# Substitutions in a minibinder designed against ATP synthase subunit delta

The target was ATP synthase subunit delta from Actinomycetota.

Target sequence: MAVAHRIYAEALLGAAKEAKRVDEVRENFATFAASLEESPELRNLVRNPQIETRAKKEVLEAVLDGADEVFLNFILLTADKNRVGELEEVYEEWERLLAEEEKILAVELTTAVELSDAEAAKIVKQIEESAGRRVEATRSVDPDLIGGLVLQAGSLRLDASVRGRLSELREELLATG

Starting binder sequence: SRRERLRRLVYDAYGEAFDRLRGGPAEIVNILLPAMRELGKAEFGKDSEPVVRHVDSLRERFRRSR

Folding the sequences together gives this model.
């Protein structure tokens, strides 16, 4: 059953990312999970198989008044699939999934010439092996670099481009003169 | 040639970037060096050997300074 719960958590995260509402959905789910823990009535509603799906959905819509649409639609979908009684387990997988994502290093790689998919994959793989973390990379091309690269990794910007070097030399000349 | 001059400029840019960053967190160097190495191969193909060896030399210098 943990595999099914993780599949639902992954589906929610994918939808939240596409809508650019991950922070909102994260807050909504945490609040809802807390409500399940605090309210025996809400727990009974979601777990009792003898309560009709329509009745569950009506209460859930009221409880989730003001929640983000992505989260509300997800909860209603779980009710339609008769999985709403498993939402606490889905929340545990959701929290685990979010923690795993925080370990992913986001890298923006800018080069003077376009890289093939194969070339980019090799760079990403070598960074992953060296850093010991998963990497998600985006690429851009800026011919003004002349050669080399500029790399943004988290809050760090690493400039190993010919443009960057020439700018440094220009500044050195102006400072001495 | 123009391609040889570009390679020399990249060679110099890589060394200078390393010198600026070698005193910083090791994770920065662990990201930059493999990126430089693989881009050198992609950018210069069969002519990449001097750049690749340069990056390998920078990696060895970093390892010794630890």

All structures and binding outcomes were predicted by computer, not measured.

## Arg20His

Arg20, in binder helix 1, formed a salt bridge with target Glu168 and a hydrogen bond to the backbone of target Asp159. With histidine there, the mutant was expected to be a much weaker binder than the starting design, which remained the baseline. It could not be placed reliably on the target. Histidine probably lacked the reach and flexibility to serve these polar partners.

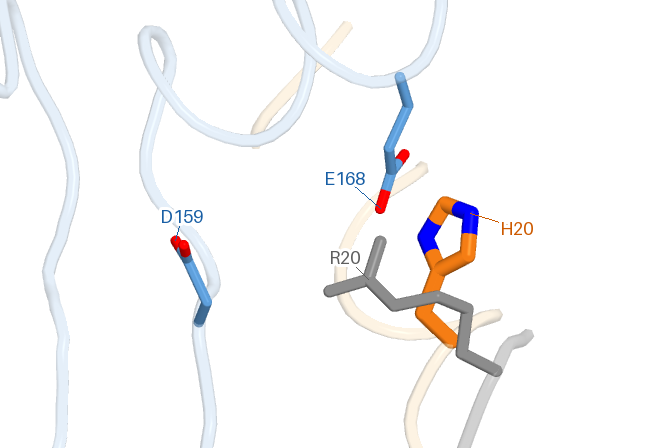
Arg20His on the baseline pose near target Asp159 and Glu168, with the old side chain gray, the new one orange and target residues blue. Only one of the repeated predictions is pictured each time, with dashes for its possible hydrogen bonds; the description keeps to bonds found in a majority of the models.

## Val10Phe

Phenylalanine replaced Val10, which rested against Gly147 in a target loop. Much weaker binding was predicted, with no dependable model of the complex, and valine was kept. Glycine lets a partner approach the backbone closely, so there may have been no room for an aromatic ring.

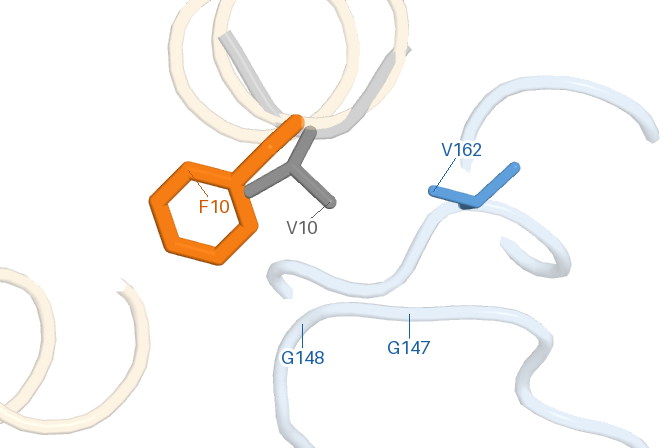
Val10Phe overlaid on the baseline pose beside target Gly147, Gly148 and Val162.

## Tyr14Phe

This substitution removed the hydroxyl from Tyr14, which lay against target Leu149 and Ala160. The mutant was expected to bind about as well as the baseline and was not adopted. Phenylalanine kept both contacts and added target Gly148, while binder Asp12 lost its salt bridge to target Arg165. The ring appeared to matter more than the hydroxyl.

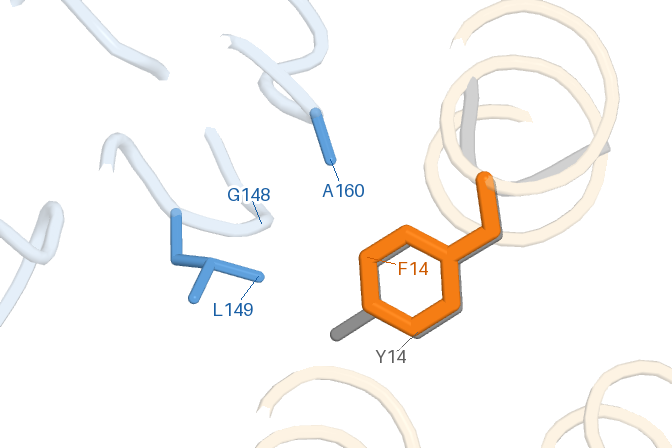
Tyr14Phe with target Gly148, Leu149 and Ala160.

## Leu39Val

Leu39, in binder helix 2, contacted target Thr111, Gly148 and Leu149. Shortening it to valine gave what was expected to be a stronger binder, and this became the baseline. Val39 retained Thr111 and Leu149 and reached target Leu109, while binder Val10 picked up Gly148. The compact, branched side chain may have fitted the target's strands better, despite a new close approach between positively charged binder Lys41 and target Lys122.

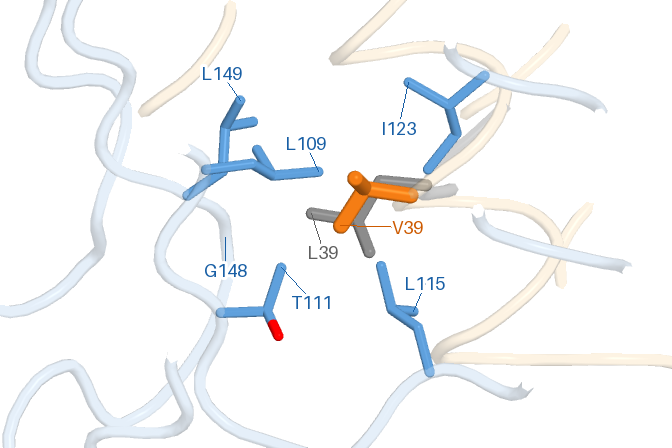
Leu39Val among target Leu109, Thr111, Gly148 and Leu149.

## Ala13Asp + Ile28Val + Asn30Met

Binder Ala13 grazed target Ala160, Ser161, Val162 and Arg165. In helix 2, Ile28 lay against target Leu156 and Leu158, and Asn30 touched target Ser130 and hydrogen-bonded to it through the backbone. The triple mutant was expected to be a far weaker binder and was dropped. No reliable complex emerged. Partly burying a charge at position 13 was a plausible cause, but could not be separated from the other substitutions.

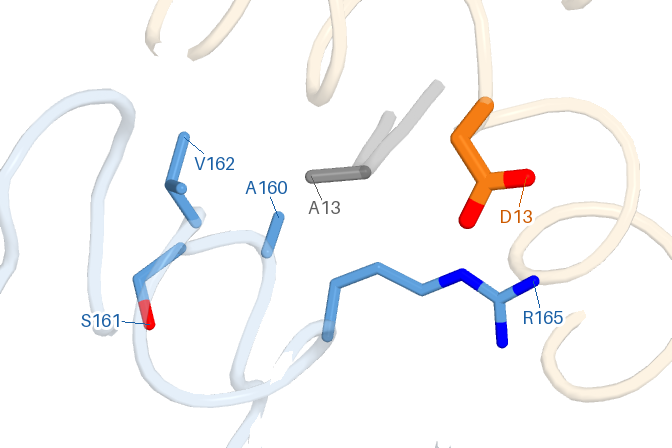
Ala13Asp on the baseline pose, facing target Ala160, Ser161, Val162 and Arg165.

## Glu16Asp + Arg20Asp + Ile28Val

Three binder side chains were shortened: Glu16, salt-bridged to target Arg165; Arg20, paired with target Glu168 and the Asp159 backbone; and Ile28, against target Leu156 and Leu158. Predicted binding fell sharply, no trustworthy pose was obtained, and the baseline stood. Aspartate at position 20 would have offered a short, negative side chain to an acidic patch, a likely though unisolated cause.

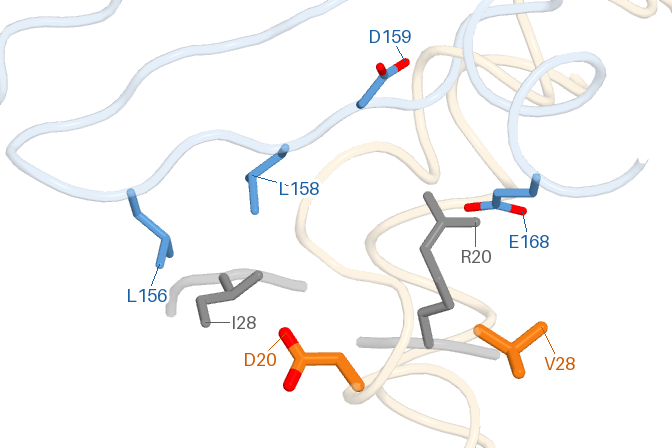
Ile28Val and Arg20Asp overlaid on the baseline pose with target Leu156, Leu158, Asp159 and Glu168.

## Ala17Lys + Arg20Glu + Leu21Ile

Along binder helix 1, Ala17 touched target Ala160, Arg20 engaged target Asp159 and Glu168, and Leu21 met target Leu158. A much weaker binder was expected from this combination, which was set aside. Its placement was uncertain. Glu20 could have repelled target Glu168, and lysine could have crowded the space that alanine had occupied.

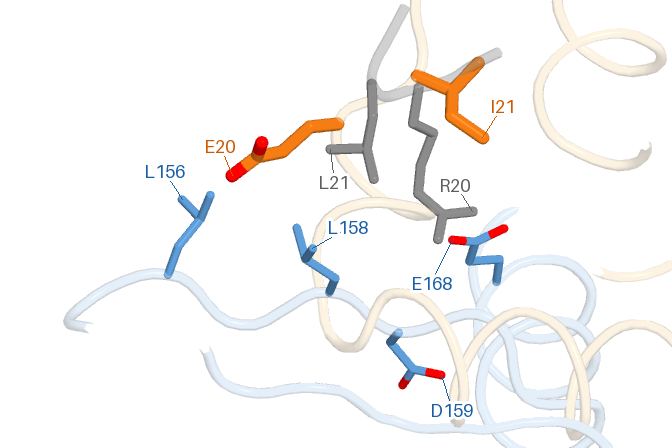
Arg20Glu and Leu21Ile on the baseline pose near target Leu156, Leu158, Asp159 and Glu168.

## Gly24Leu

Leucine replaced Gly24, a binder loop residue with no consistent target contact. Expected binding was essentially unchanged, as was the baseline. Leu24 only brushed target Leu158, presumably burying too little surface to matter.

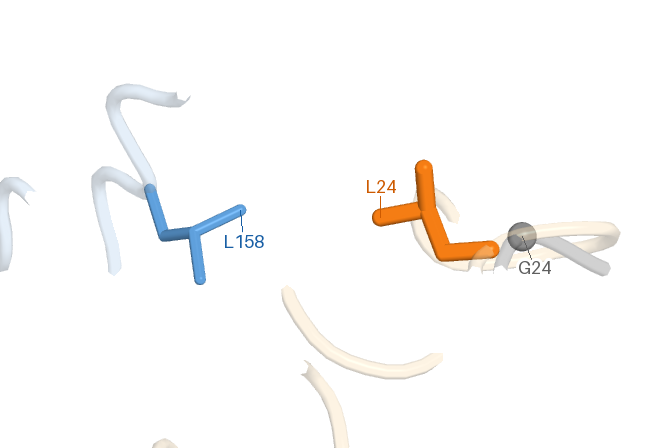
Gly24Leu beside target Leu158.

## Leu6Asp + Ala13Met + Glu43Lys

Binder Leu6 rested on target Ile146, and Ala13 lightly touched the target around Val162 and Arg165. Binder Glu43 contacted target Gly147 and hydrogen-bonded to the Gly148 backbone. The mutant was expected to be a far weaker binder and was discarded without a credible bound structure. Each substitution had a possible cost: aspartate put charge at a hydrophobic contact, methionine added bulk, and a lysine side chain could not accept a hydrogen bond.

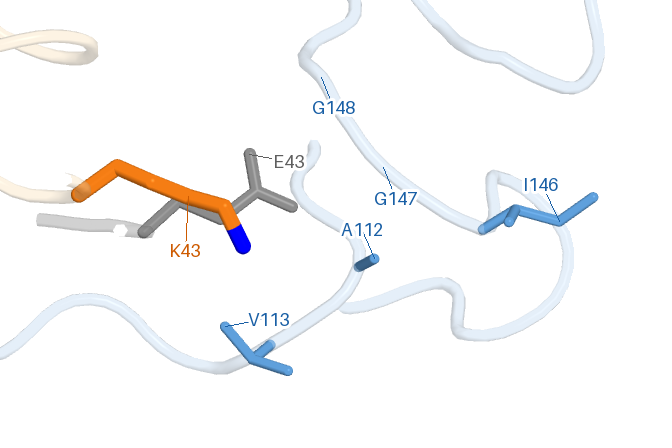
Glu43Lys near target Val113, Ile146, Gly147 and Gly148.

## Ala35Tyr

Ala35, in binder helix 2, made glancing contacts with target Ile123, Ile127, Leu149 and Leu151. Tyrosine there was expected to make a much weaker binder, so alanine stayed. The complex could not be modelled with confidence. Although the surroundings were hydrophobic, the gap was probably too small for so large a ring.

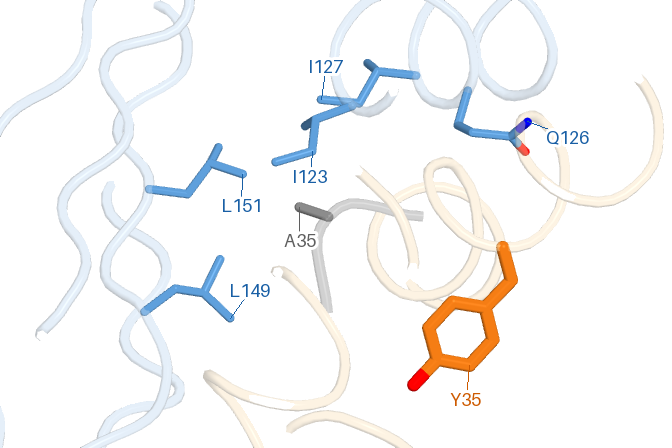
Ala35Tyr on the baseline pose among target Ile123, Ile127, Leu149 and Leu151.

## Tyr11Ile + Glu16Ala + Asn30Leu

Binder Tyr11 had no persistent target contact, Glu16 formed a salt bridge with target Arg165, and Asn30 lay against target Ser130. The mutant, expected to be a stronger binder, became the baseline. Ile11 stayed off the interface, and Leu30 kept the backbone hydrogen bond to Ser130. Ala16 still touched Arg165, which gained a salt bridge from binder Asp12 and packing from binder Ala13. This rearrangement may have helped, but no substitution could be credited individually.

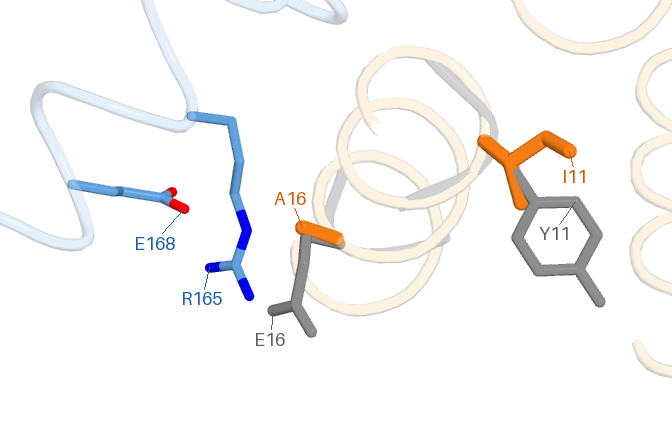
Glu16Ala and Tyr11Ile with target Arg165 and Glu168.

## Val10Tyr + Ala13Tyr + Leu30Ser

In the baseline, Val10 sat against target Gly147 and Gly148, Ala13 touched target Arg165, and the Leu30 backbone hydrogen-bonded to target Ser130. The prediction was for far weaker binding, and the mutant was rejected. No dependable pose was found. Two large rings at closely packed positions probably held helix 1 away from the target, consistent with Val10Phe.

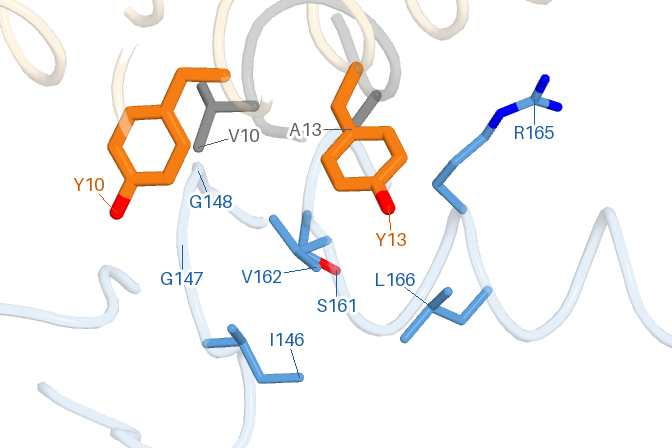
Ala13Tyr and Val10Tyr near target Gly147, Gly148, Val162 and Arg165.

## Gly24Leu + Leu30Asn + Pro34Ile

Binder Gly24 lay off the interface, Leu30 made its backbone hydrogen bond to target Ser130, and Pro34 contacted target Gln126, Ile127 and Ser130. Together the substitutions were expected to yield a stronger binder, and all were carried forward.

Leu24 made no steady contact, the restored Asn30 only grazed Ser130, and Ile34 lay against Gln126 and Ile127. Binder Glu38 gained a hydrogen bond to Gln126, and binder Glu27 and Ala35 met target Ala131 and Leu149, respectively, while Leu21 eased away from target Leu158. Replacing proline may have regularized helix 2, although that change was not tested alone.

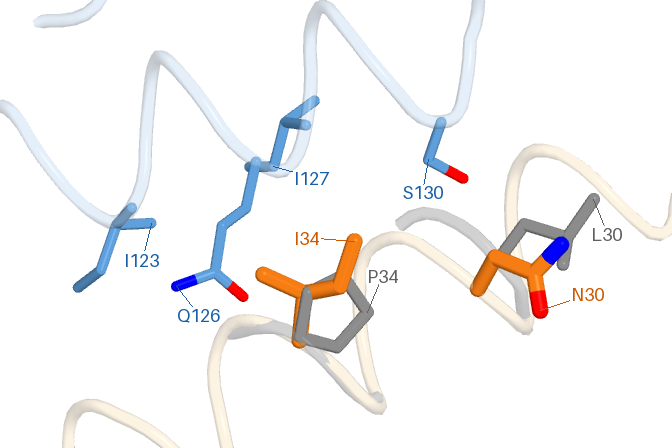
Pro34Ile and Leu30Asn alongside target Ile123, Gln126, Ile127 and Ser130.

## Arg20Gln + Ile28Glu + Leu32Phe

Binder Arg20 paired with target Glu168, Ile28 covered target Leu156 and Leu158, and Leu32 also touched Leu158. The mutant was expected to be a comparable binder and was not retained. Gln20 hydrogen-bonded to Glu168, suggesting that a flexible neutral donor could stand in for arginine. Glu28 kept only Leu156, whereas Phe32 spanned target Leu151, Leu156 and Leu158. Its wider packing may have offset losses, including the salt bridge from binder Glu27 to target Arg133.

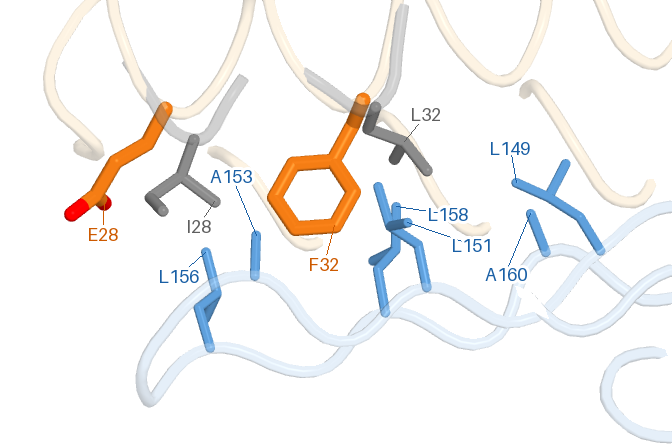
Leu32Phe and Ile28Glu facing target Leu151, Leu156 and Leu158.

## Ile34Phe

Phenylalanine replaced Ile34, which lay against Gln126 and Ile127 on a target helix. A weaker binder was expected, and isoleucine was kept. The ring contacted target Ile123 and Gln126 but left Ile127. Binder Glu38 lost its hydrogen bond to Gln126, and binder Ala35 and Val39 lost target Leu149 and Leu109, respectively. The added bulk may have shifted helix 2.

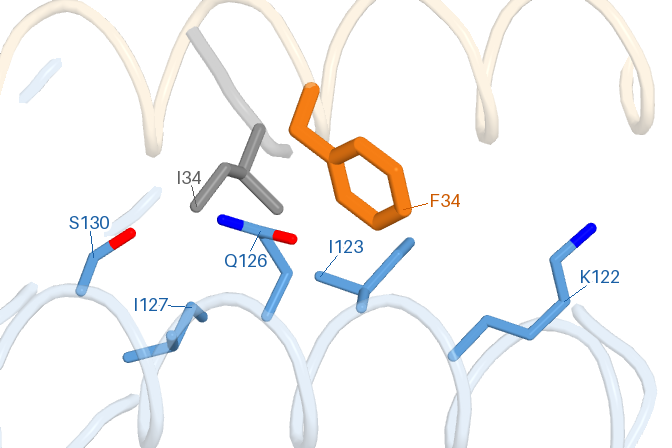
Ile34Phe beside target Ile123, Gln126 and Ile127.

## Leu24Ala + Ala35Val + His54Phe

Binder Ala35 touched target Leu149, whereas Leu24 in the loop and His54 in helix 3 had no regular target contact. Predicted binding stayed about level, and the baseline was kept. Ala24 and Phe54 remained off the interface. Val35 contacted target Leu109 and Leu149, but binder Val39 lost the former and Met36 the latter, so packing seemed merely to have been redistributed.

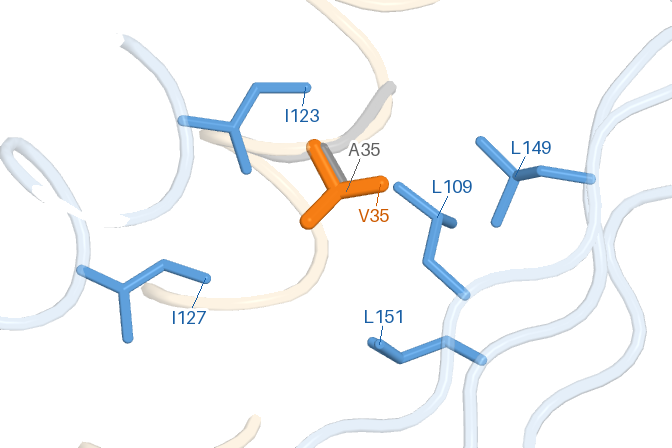
Ala35Val among target Leu109, Ile123, Ile127 and Leu149.

## Asn30Asp + Ile31Leu + Ile34Thr

On binder helix 2, Asn30 brushed target Ser130, Ile31 contacted target Ile127 and Leu151, and Ile34 met target Gln126 and Ile127. This mutant was expected to be a weaker binder and was not adopted. Asp30 and Leu31 preserved the earlier contacts, but Thr34 lost Ile127, and the hydrogen bond from binder Glu38 to Gln126 disappeared. The resemblance to Ile34Phe pointed to position 34, where threonine may have been too small and polar, without excluding the other substitutions.

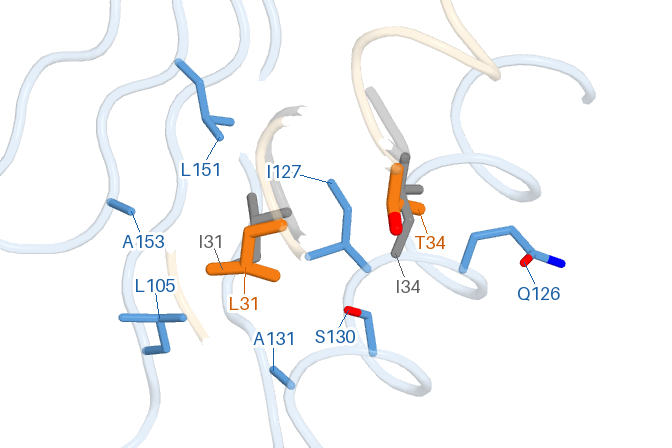
Ile31Leu and Ile34Thr with target Gln126, Ile127, Ser130 and Leu151.

## Asp12Ala + Ala16Ser + Leu21Ala

Binder Asp12 formed a salt bridge with target Arg165, Ala16 touched the same arginine, and Leu21 skimmed target Leu158. Neither a stronger nor a weaker binder was expected, leaving the baseline in place. Ala12 scarcely reached Arg165, while Ser16 hydrogen-bonded to target Glu168. That new bond may have compensated for the missing salt bridge, or the bridge may have contributed little.

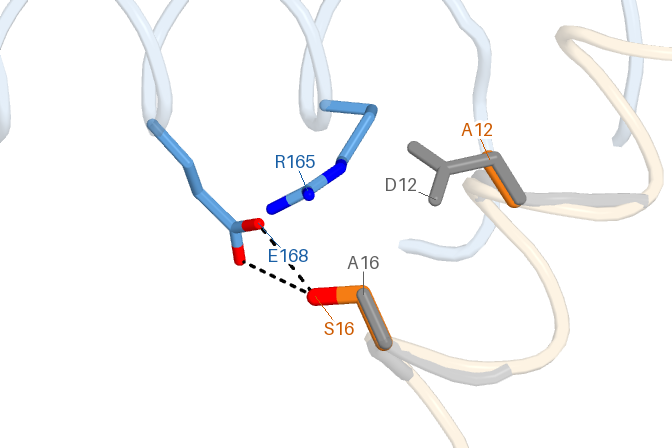
Ala16Ser and Asp12Ala near target Arg165 and Glu168.

## Tyr11Ile + Glu16Ala + Gly24Leu + Pro34Ile + Leu39Val: the final design

The best design carried these five net substitutions, position 30 having returned to asparagine. It was expected to be a much stronger binder than the starting design, and its interface was modelled with confidence.

Final binder sequence: SRRERLRRLVIDAYGAAFDRLRGLPAEIVNILLIAMREVGKAEFGKDSEPVVRHVDSLRERFRRSR

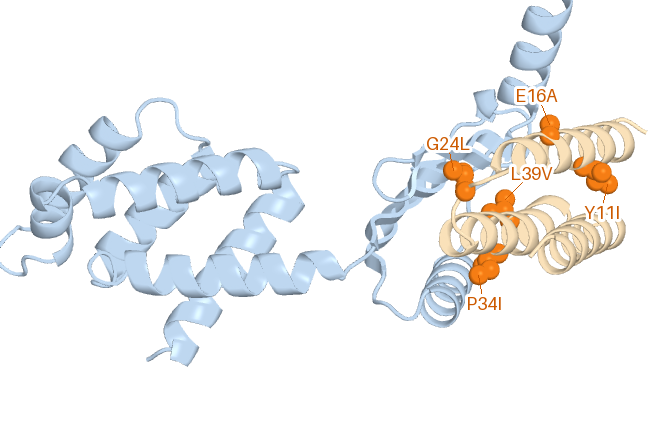
The final complex, with the target pale blue, the binder pale orange and side chains that differ from the start as orange spheres.

## What the predictions favored

The predictions favored closely fitted hydrophobic side chains along binder helix 2. Ile28, Ile31, Leu32, Ala35, Met36 and Val39 covered the target's strand leucines (Leu109, Leu149, Leu151, Leu156 and Leu158), while binder Ile31 and Ile34 met target Ile127. Single substitutions favored valine over leucine at position 39 and isoleucine over phenylalanine at position 34. On helix 1, the preferred pattern was small side chains at positions 10, 13 and 17, leucines at 6 and 9 against target Ile146 and Val162, and tyrosine or phenylalanine at 14.

Polar contacts bordered this surface. Binder position 20 appeared to need a long, flexible hydrogen-bond donor for target Glu168: arginine or, in one combination, glutamine. Binder Glu27, Glu38 and Glu43 engaged target Arg133, Lys122 and Gln126, and the Gly148 backbone, respectively, although none was tested alone. A salt bridge to target Arg165 seemed dispensable.

The predictions argued most directly against aromatic rings at binder positions 10, 34 and 35 and histidine at 20. Combined substitutions also cautioned against acidic residues at 20, bulk or charge at 13 and 17, aspartate at 6, threonine at 34 and lysine at 43.